# Case study: a minibinder on the DUF458 domain-containing protein

The target is the DUF458 domain-containing protein, shown here as a sequence that may be one domain of it.

Target sequence: MLKNNTIRTFNNAIISSNDFINRVKELNEEGLDIYIGTDSQVIKEKISIVTCVCFYKKGIKKNQIFYIKKRVPAKRYPTLRSRILFEAYTALEMALEMDPYINGKLTVHLDIGSDPIKCKTAKFEKELRMLVGSQGFGCEIKPNSWASSSIADKFTKS

Starting binder, 86 residues: MRRRERRRRNVRELLSFLERFAEESGLRFTIRSPNLAVTIRNPDGAVVLQRFLRRFADLNPDDEQFQETAALIRRLLEEGVEELRR

Backbone model:
């Protein structure tokens, strides 16, 4: 993922994969936690998927946000279920690539709700939590999944 | 049997099941290292199953958690096939 895609800062500056890895090590050593959020949108015949890496710790004024935007053929993920699973898979790919360089907590955020009455995606919660948990990472969903619902969503629309 | 050896066997058995299922169902099976990234697709390219299996081996095979996760993987595969057959 990191070597084959353009990595951007919150302000859209491009950084190399090596510079990103060095920044991950620095911020993790300073005590920031890592949150990975994904969001996707179907646009014509493509799926645009954004993966955000958010460094944050309450009380530390060095939070930073990085993202990767990818496009894949929409025919690969033709259903709501397949696209939700793809979002979780993509977040895990990033988490697995970053994990060798950190000693802290890494948490995946998913843009799904827990209320089956109000959210079409709620029926997938157990499967997605098990998918993420089987790889050893934390998992949050709405309303606590700000890395996907607020941060990744910002870049998916642009 | 040592814990490490059991975990390796469990992953091999699950991989063998996924590969055999794909072959018998006319699906394309691919796997990528180092994270054992498995992708199973139908002939037109739609993804039926896509997940990482490497850290699944870190689960205790005698534990309910391992059995539940293995069952989930099989269910995800079956649901993916059913959803795309139409």
């Amino acid at each position: 993922m990191l070597k084959n895609n353009t990595i951007r800062t919150f302000n859209n500056a491009i950084i190399s994969s090596n510079d990103f890895i060095n920044r991950v090590k620095e911020l993790n050593e300073e005590g920031l936690d890592i949150y990975i959020g994904t969001d996707s949108q179907v646009i014509k015949e493509k799926i645009s998927i954004v993966t955000c890496v958010c460094f944050y710790k309450k009380g530390i004024k060095k939070n930073q946000i990085f993202y990767i935007k990818k496009r894949v053929p929409a025919k690969r993920y033709p259903t709501l279920r397949s696209r939700i699973l793809f979002e979780a898979y993509t977040a895990l790919e990033m988490a697995l690539e970053m994990d060798p360089y950190i000693n802290g907590k890494l948490t995946v955020h998913l843009d799904i709700g827990s209320d089956p009455i109000k959210c079409k995606t709620a029926k997938f919660e157990k499967e997605l939590r098990m998918l993420v948990g089987s790889q050893g990472f934390g998992c949050e969903i709405k309303p606590n999944s700000w890395a996907s619902s607020s941060i990744a969503d910002k870049f998916t629309k642009s | 049997m040592r814990r490490r050896e059991r975990r390796r066997r469990n992953v091999r058995e699950l991989l063998s099941f996924l590969e055999r299922f794909a072959e018998e169902s006319g699906l394309r099976f691919t796997i990528r290292s180092p994270n054992l990234a498995v992708t199973i697709r139908n002939p037109d390219g739609a993804v039926v199953l896509q997940r990482f299996l490497r850290r699944f081996a870190d689960l205790n095979p005698d534990d309910e958690q391992f059995q539940e996760t293995a069952a989930l993987i099989r269910r995800l595969l079956e649901e993916g096939v059913e959803e795309l057959r139409r």

No laboratory test stands behind this account: the structures and the effects on binding are all model predictions.

## Strand 3 at Tyr77, and helix 3 over Met130

The first mutant changed one residue of the parent, the name used here for the best design so far. The swap was Gln50 to Ile, on the binder's strand 3. Gln50 hydrogen-bonded to the target's Tyr77 and lay against its Tyr89. Predicted affinity fell steeply, and the parent was kept. The model gave no pose reliable enough to show what Ile50 touched. A likely reason is that isoleucine's side chain cannot form hydrogen bonds, so the link to Tyr77 had no replacement.

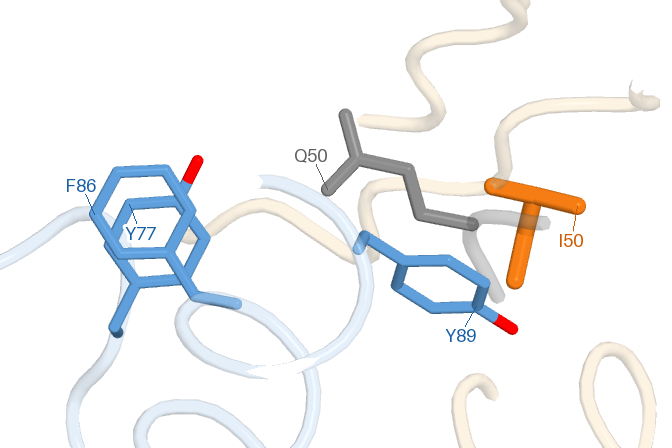
Gln50 to Ile, with the old side chain in gray, the new one in orange and the target's Tyr77, Phe86 and Tyr89 in blue. Each close-up shows one of several predicted models, with close polar atoms joined by dashes; only those that persist from model to model count as bonds in the text.

The next mutant carried Leu72 to Glu, on the binder's helix 3, where Leu72 packed against the target's Glu127 and Met130. This swap was predicted to be neutral, and the parent stayed unchanged. Glu72 still rested on Met130. Nearby, binder Arg51 gave up a hydrogen bond to target Ser134 and formed a salt bridge with Glu127, while binder Glu79 lost its salt bridge with target Arg81. The nonpolar contact made by Leu72 probably contributed little to predicted affinity.

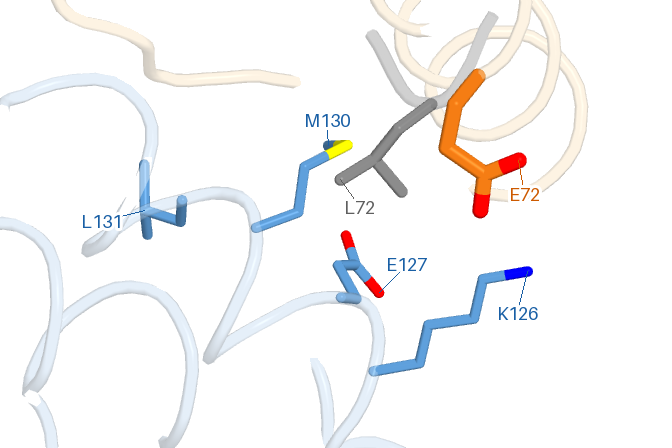
Leu72 to Glu, beside the target's Lys126, Glu127, Met130 and Leu131.

Two helix 3 swaps came together in the following mutant: Arg75 to Ala and Glu83 to Tyr. Arg75 only grazed the target's Glu127. Glu83 was far more engaged, with a hydrogen bond to Thr79, a salt bridge with Arg81 and packing against both. The double mutant scored far below the parent and was set aside. Neither Ala75 nor Tyr83 held a lasting contact with the target. Losing the negative charge opposite Arg81 probably mattered, although the pair was never separated.

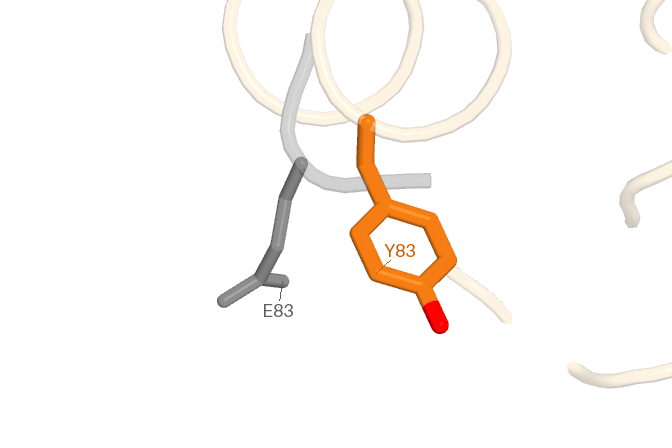
Glu83 to Tyr, with the old binder laid onto the new pose; no target residue is close enough to be drawn.

Another helix 3 pair followed: Glu68 to Tyr and Leu72 to Pro. Glu68 had only a marginal contact with the target's Met130, while Leu72 covered Glu127 and Met130. The mutant was inferior by the score, so neither swap was kept. Tyr68 now packed on Met130, but Pro72 had little hold on it, and the backbone hydrogen bond from binder Leu76 to target Arg81 disappeared. Proline tends to disrupt helices, which may explain the fall, though Tyr68 cannot be cleared.

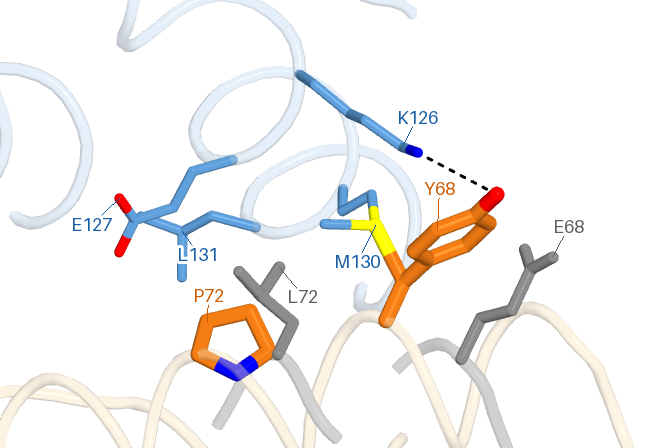
Leu72 to Pro and Glu68 to Tyr, near the target's Lys126, Glu127, Met130 and Leu131.

## The Phe52 pocket and the Pro78 contact

The next mutant combined Phe52 to Tyr, on strand 3, with Glu68 to Val, on helix 3. Phe52 packed against the target's Tyr89, Leu92, Glu93 and Leu96, and its backbone hydrogen-bonded to Gln135. Glu68 made only its slight contact with Met130. The pair was predicted to be strongly deleterious, and the parent remained in place. No trustworthy pose emerged for either new residue. Tyrosine keeps the aromatic ring but adds a polar hydroxyl, which may suit a site lined partly by leucines poorly; the contribution of Val68 is unknown.

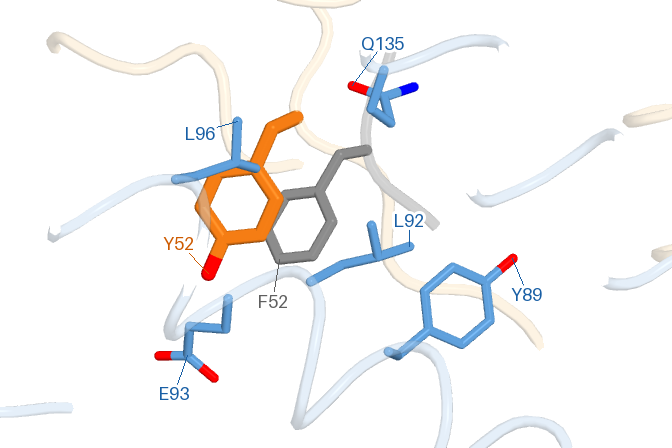
Phe52 to Tyr, with the target's Tyr89, Leu92, Glu93, Leu96 and Gln135.

Leu84 to Glu was a single swap near the end of helix 3, where Leu84 packed against the target's Pro78. The mutant scored below the parent and was not carried forward. Glu84 made no stable contact with the target. A charged side chain is a poor match for nonpolar proline, which plausibly accounts for the loss.

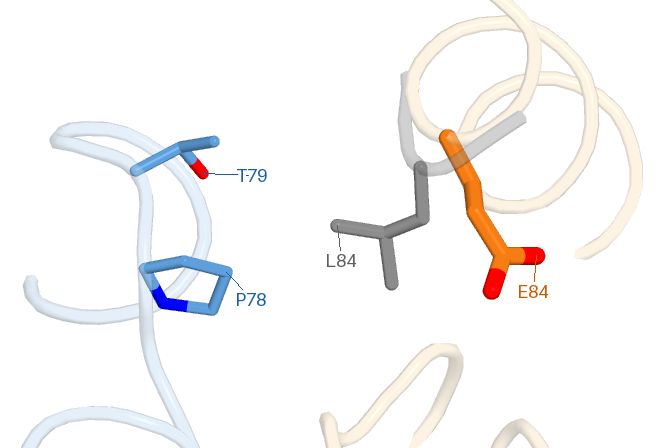
Leu84 to Glu, beside the target's Pro78 and Thr79.

The following mutant paired Ala46 to Phe, in a binder loop, with Phe52 to Ile. Ala46 packed on the target's Pro78, and Phe52 held the contacts described above. Predicted affinity dropped sharply, and both swaps were discarded. Phe46 shifted to the target's Lys75. Ile52 kept every listed contact of Phe52, including the backbone hydrogen bond to Gln135, but it had no aromatic ring to offer Tyr89. That absence may have contributed, as may the bulk added at position 46.

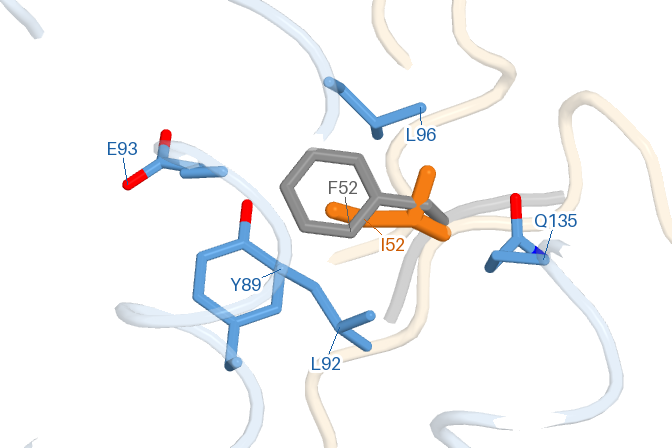
Phe52 to Ile, with the target's Tyr89, Leu92, Glu93, Leu96 and Gln135.

Phe52 to Pro was then joined by Glu79 to Ser, on helix 3. In the parent, Glu79 formed a salt bridge with the target's Arg81 and also sat near the like-charged Glu127. This mutant was far inferior by the score and was dropped. Pro52 retained the backbone hydrogen bond to Gln135 and much of the packing, but no longer touched Glu93. Ser79 scarcely met Arg81, and the salt bridge from binder Glu83 to Arg81 was lost as well. The missing aromatic ring and the weakened charge pairing are both plausible causes, and they cannot be told apart here.

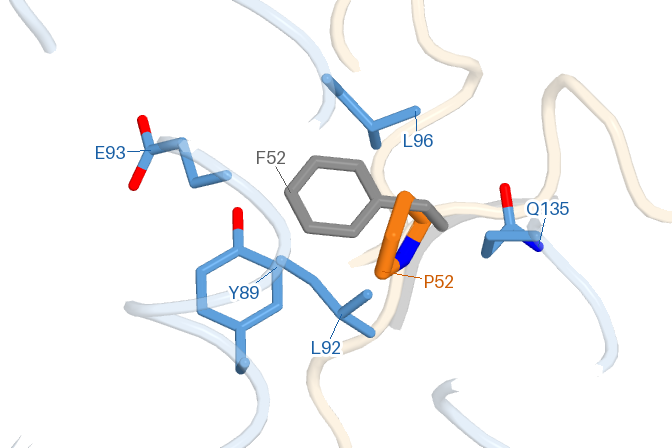
Phe52 to Pro, with the target's Tyr89, Leu92, Glu93, Leu96 and Gln135.

At position 84 came Leu84 to Met, which exchanged one nonpolar side chain for another over the target's Pro78. This swap was predicted to be strongly deleterious, and the parent kept its leucine. Met84 still packed on Pro78, so the listed contacts do not explain the size of the fall.

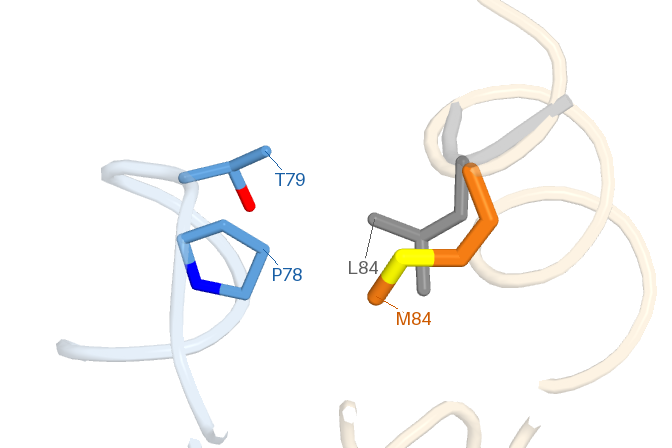
Leu84 to Met, beside the target's Pro78 and Thr79.

## Helix 3 and the charges near Arg76 and Arg81

Leu72 to Tyr put an aromatic residue where leucine had covered the target's Glu127 and Met130. Its score was level with the parent's, and the swap was not adopted. Tyr72 packed on Met130. Arg51 again exchanged its Ser134 hydrogen bond for a salt bridge with Glu127, while Leu76 and Glu79 lost their links to Arg81. With glutamate also neutral here, the side chain at position 72 seems to matter little. The loss of the Leu76 hydrogen bond also cannot, by itself, explain the poorer score of the Pro72 mutant.

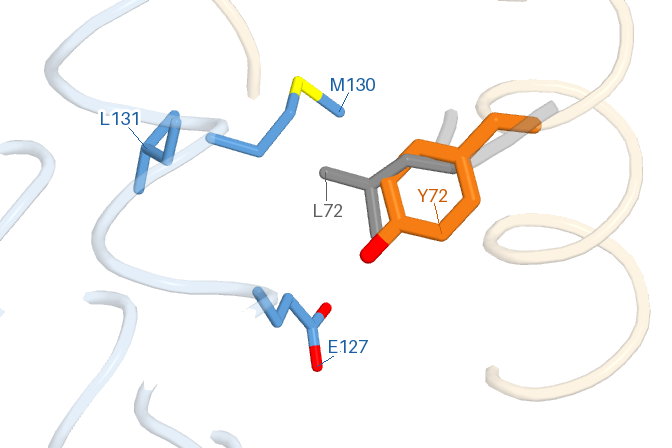
Leu72 to Tyr, beside the target's Glu127, Met130 and Leu131.

The next mutant joined Arg41 to Glu, on strand 2, with Glu83 to Asp, on helix 3. Arg41 sat close to the target's Arg76, positive beside positive. Glu83 bonded to Thr79 and Arg81 as before. Predicted affinity rose, and the double mutant became the new parent. Glu41 formed a salt bridge with Arg76, while Asp83 kept the Thr79 hydrogen bond and its packing but not the salt bridge with Arg81. Replacing a like charge with an opposite one is the likeliest source of the gain, though neither swap was tested alone.

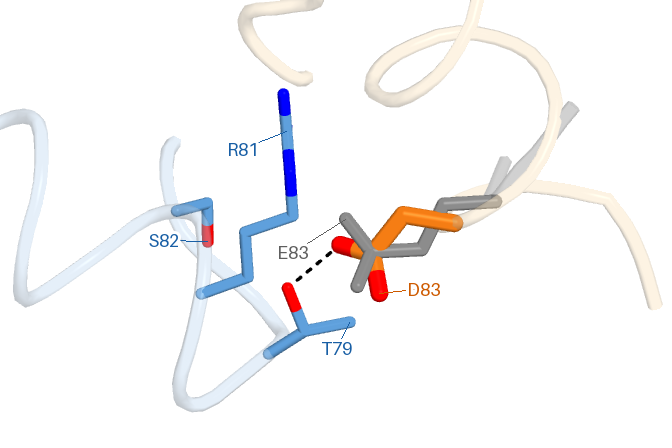
Glu83 to Asp, with the target's Thr79, Arg81 and Ser82.

Built on that parent, another mutant carried Gln50 to Lys, on strand 3, and Gly80 to Tyr, on helix 3. Gln50 hydrogen-bonded to the target's Tyr77 and packed on Tyr89; Gly80 just brushed Arg81. The mutant scored far below the parent, which stayed as it was. Lys50 packed on Tyr89 and made a backbone hydrogen bond to it, but the bond to Tyr77 was gone. Tyr80 found no steady partner, and the Leu76 and Glu79 links to Arg81 were lost. The missing Tyr77 bond fits the earlier result with isoleucine, but the bulky Tyr80 may share the blame.

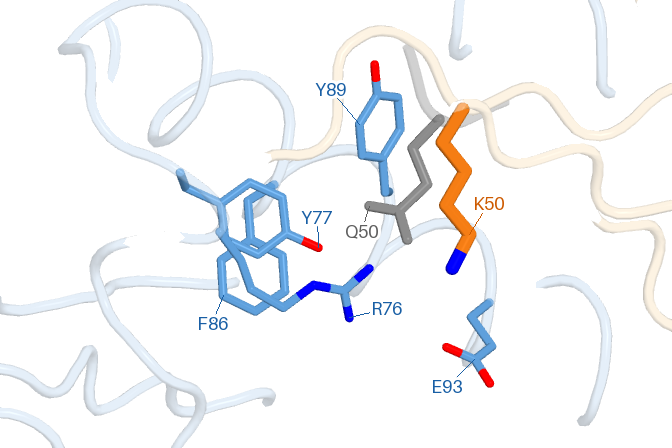
Gln50 to Lys, with the target's Arg76, Tyr77, Phe86, Tyr89 and Glu93.

## Around Ser134, Leu131 and Tyr77

Phe56 to Tyr, on helix 2, was combined with Arg86 to Glu, at the binder's end. Phe56 lightly touched the target's Ser134 and Gln135, and Arg86 lightly touched Pro78. The pair was predicted to be neutral and was not carried forward. Tyr56 packed on Ser134, Glu86 lost its contact, and binder Arg32 gained a salt bridge with target Glu93. Both original contacts were slight, so there was probably little to lose.

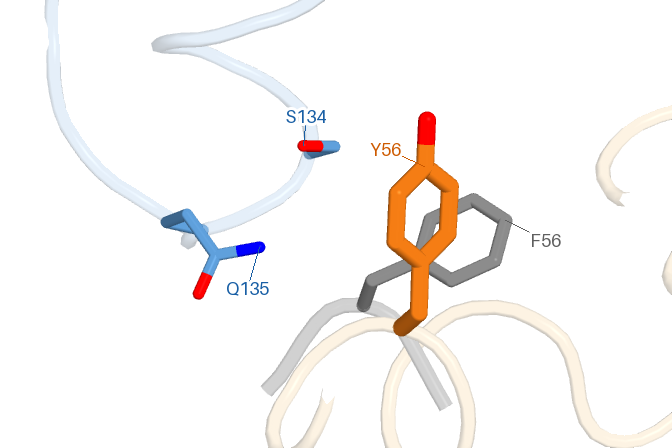
Phe56 to Tyr, with the target's Ser134 and Gln135.

Arg51 to Val changed strand 3, where Arg51 packed on the target's Leu131 in the current parent. The mutant scored above that parent and replaced it. Val51 touched Tyr89 and Leu131 only lightly, while the backbone of binder Arg55 gained a hydrogen bond to Gln135. An uncharged, nonpolar side chain probably suits the neighborhood of Leu131 better than arginine does.

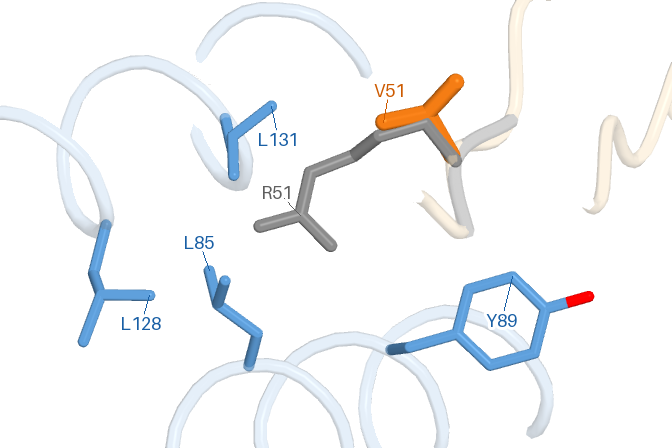
Arg51 to Val, with the target's Leu85, Tyr89, Leu128 and Leu131.

The following mutant carried Val47 to Ala, in the loop before strand 3. Val47 packed on the target's Arg76 and Tyr77 and shared a backbone-to-backbone hydrogen bond with Arg76. Predicted affinity was essentially unchanged, and valine stayed. Ala47 kept the backbone bond and the Tyr77 contact but no longer packed on Arg76. The surviving backbone bond may explain why a smaller side chain was tolerated.

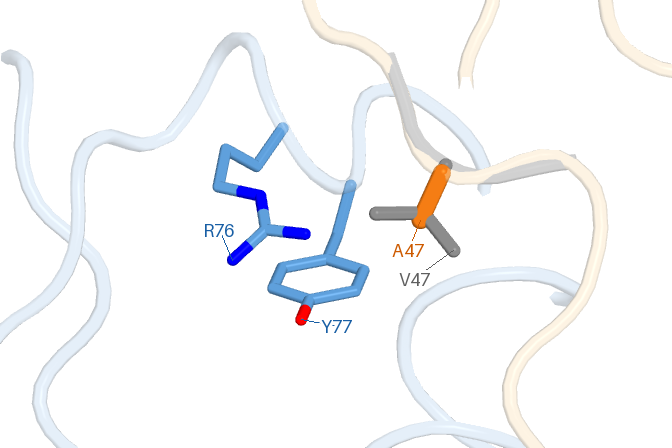
Val47 to Ala, beside the target's Arg76 and Tyr77.

## Helix 2 near Asp99 and Gln135

Arg55 to His altered a well-connected helix 2 residue. Arg55 formed a salt bridge with the target's Asp99, packed on Leu96 and Gln135, and hydrogen-bonded to Gln135 through both its backbone and its side chain. The swap was predicted to be neutral, and the parent was retained. His55 kept its side-chain hydrogen bond to the backbone of Gln135 and some packing there, but lost the salt bridge. The Asp99 pairing therefore seems to add little in the model.

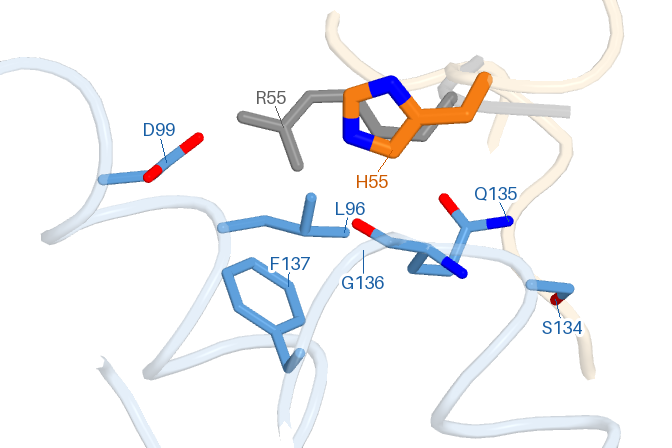
Arg55 to His, with the target's Leu96, Asp99, Ser134, Gln135, Gly136 and Phe137.

Arg55 to Gly then removed that side chain altogether, along with its possible contacts to Asp99, Leu96 and Gln135. The score again matched the parent's, and arginine stayed. Only the backbone hydrogen bond to Gln135 remained. Together with the histidine result, this suggests that the side chain at position 55 is largely dispensable in the model.

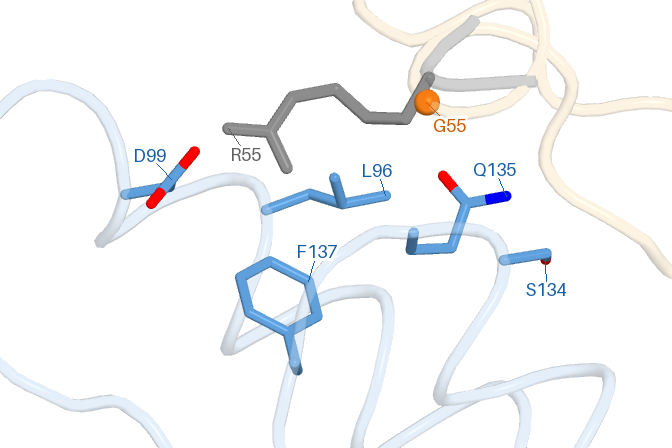
Arg55 to Gly, with the target's Leu96, Asp99, Ser134, Gln135 and Phe137.

Another helix 2 mutant paired Arg54 to Lys with Phe56 to Trp. Arg54 barely reached the target's Gln135, and Phe56 made light contact with Ser134 and Gln135. The pair made no real difference to predicted affinity, and neither swap was adopted. Lys54 had no steady contact, Trp56 kept the same light touch as Phe56, and the Arg55 backbone bond to Gln135 was lost. Both swaps preserved the general character of the side chain, positive or aromatic, which may be why little changed.

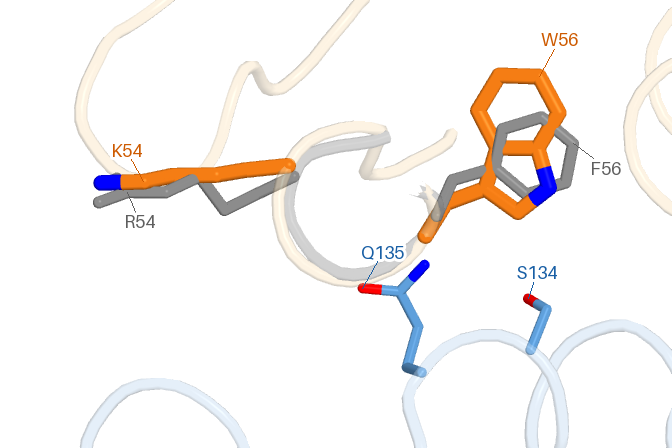
Phe56 to Trp and Arg54 to Lys, with the target's Ser134 and Gln135.

## The best design

The best design overall was the parent carrying Arg41 to Glu, Glu83 to Asp and Arg51 to Val. It scored above the starting binder, and its predicted interface was confident.

Final binder: MRRRERRRRNVRELLSFLERFAEESGLRFTIRSPNLAVTIENPDGAVVLQVFLRRFADLNPDDEQFQETAALIRRLLEEGVEDLRR

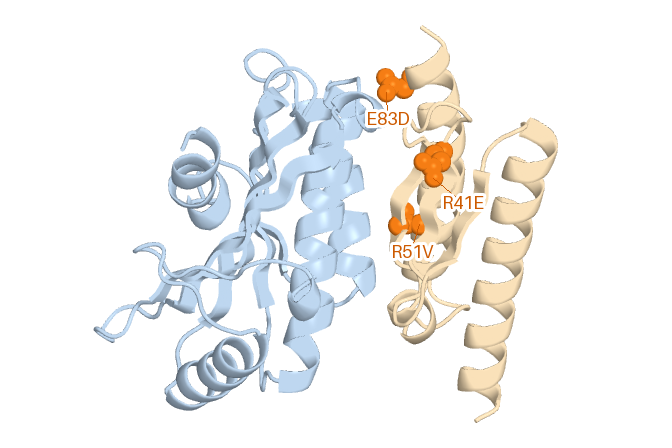
The whole final complex, with the target in pale blue, the binder in pale orange and the side chains that differ from the start as orange spheres.

## What this target wants from a binder

The predictions favor an aromatic, nonpolar residue at position 52, set against the target's Tyr89, Leu92, Glu93 and Leu96. Tyrosine, isoleucine and proline all coincided with large falls, though each arrived with a second swap. At position 50 they favor glutamine, which hydrogen-bonds to Tyr77. Isoleucine alone was much worse, and lysine was too, alongside Tyr80. Position 84 favors leucine over Pro78: glutamate was worse, and even methionine was much worse, for reasons the contacts do not reveal.

Charge should answer charge. The target's Arg76 and Arg81 favor acidic partners, with glutamate at position 41 and aspartate at 83 forming part of a better-scoring pair. Tyrosine at 83 accompanied a large loss, together with Ala75. Near Leu131, position 51 favors small, nonpolar valine over arginine.

Other positions look forgiving. Position 72 accepted glutamate or tyrosine, but proline there, paired with Tyr68, scored worse. Position 47 accepted alanine, and position 55 accepted histidine or glycine. Position 56 accepted tyrosine or tryptophan, each alongside another swap. The predictions therefore favor protecting Phe52, Gln50 and Leu84, placing acidic groups near the target's arginines, and avoiding positive charge beside Arg76. They also advise caution with proline in helix 3 and with bulky additions at positions 46 and 80, where the evidence comes only from paired swaps.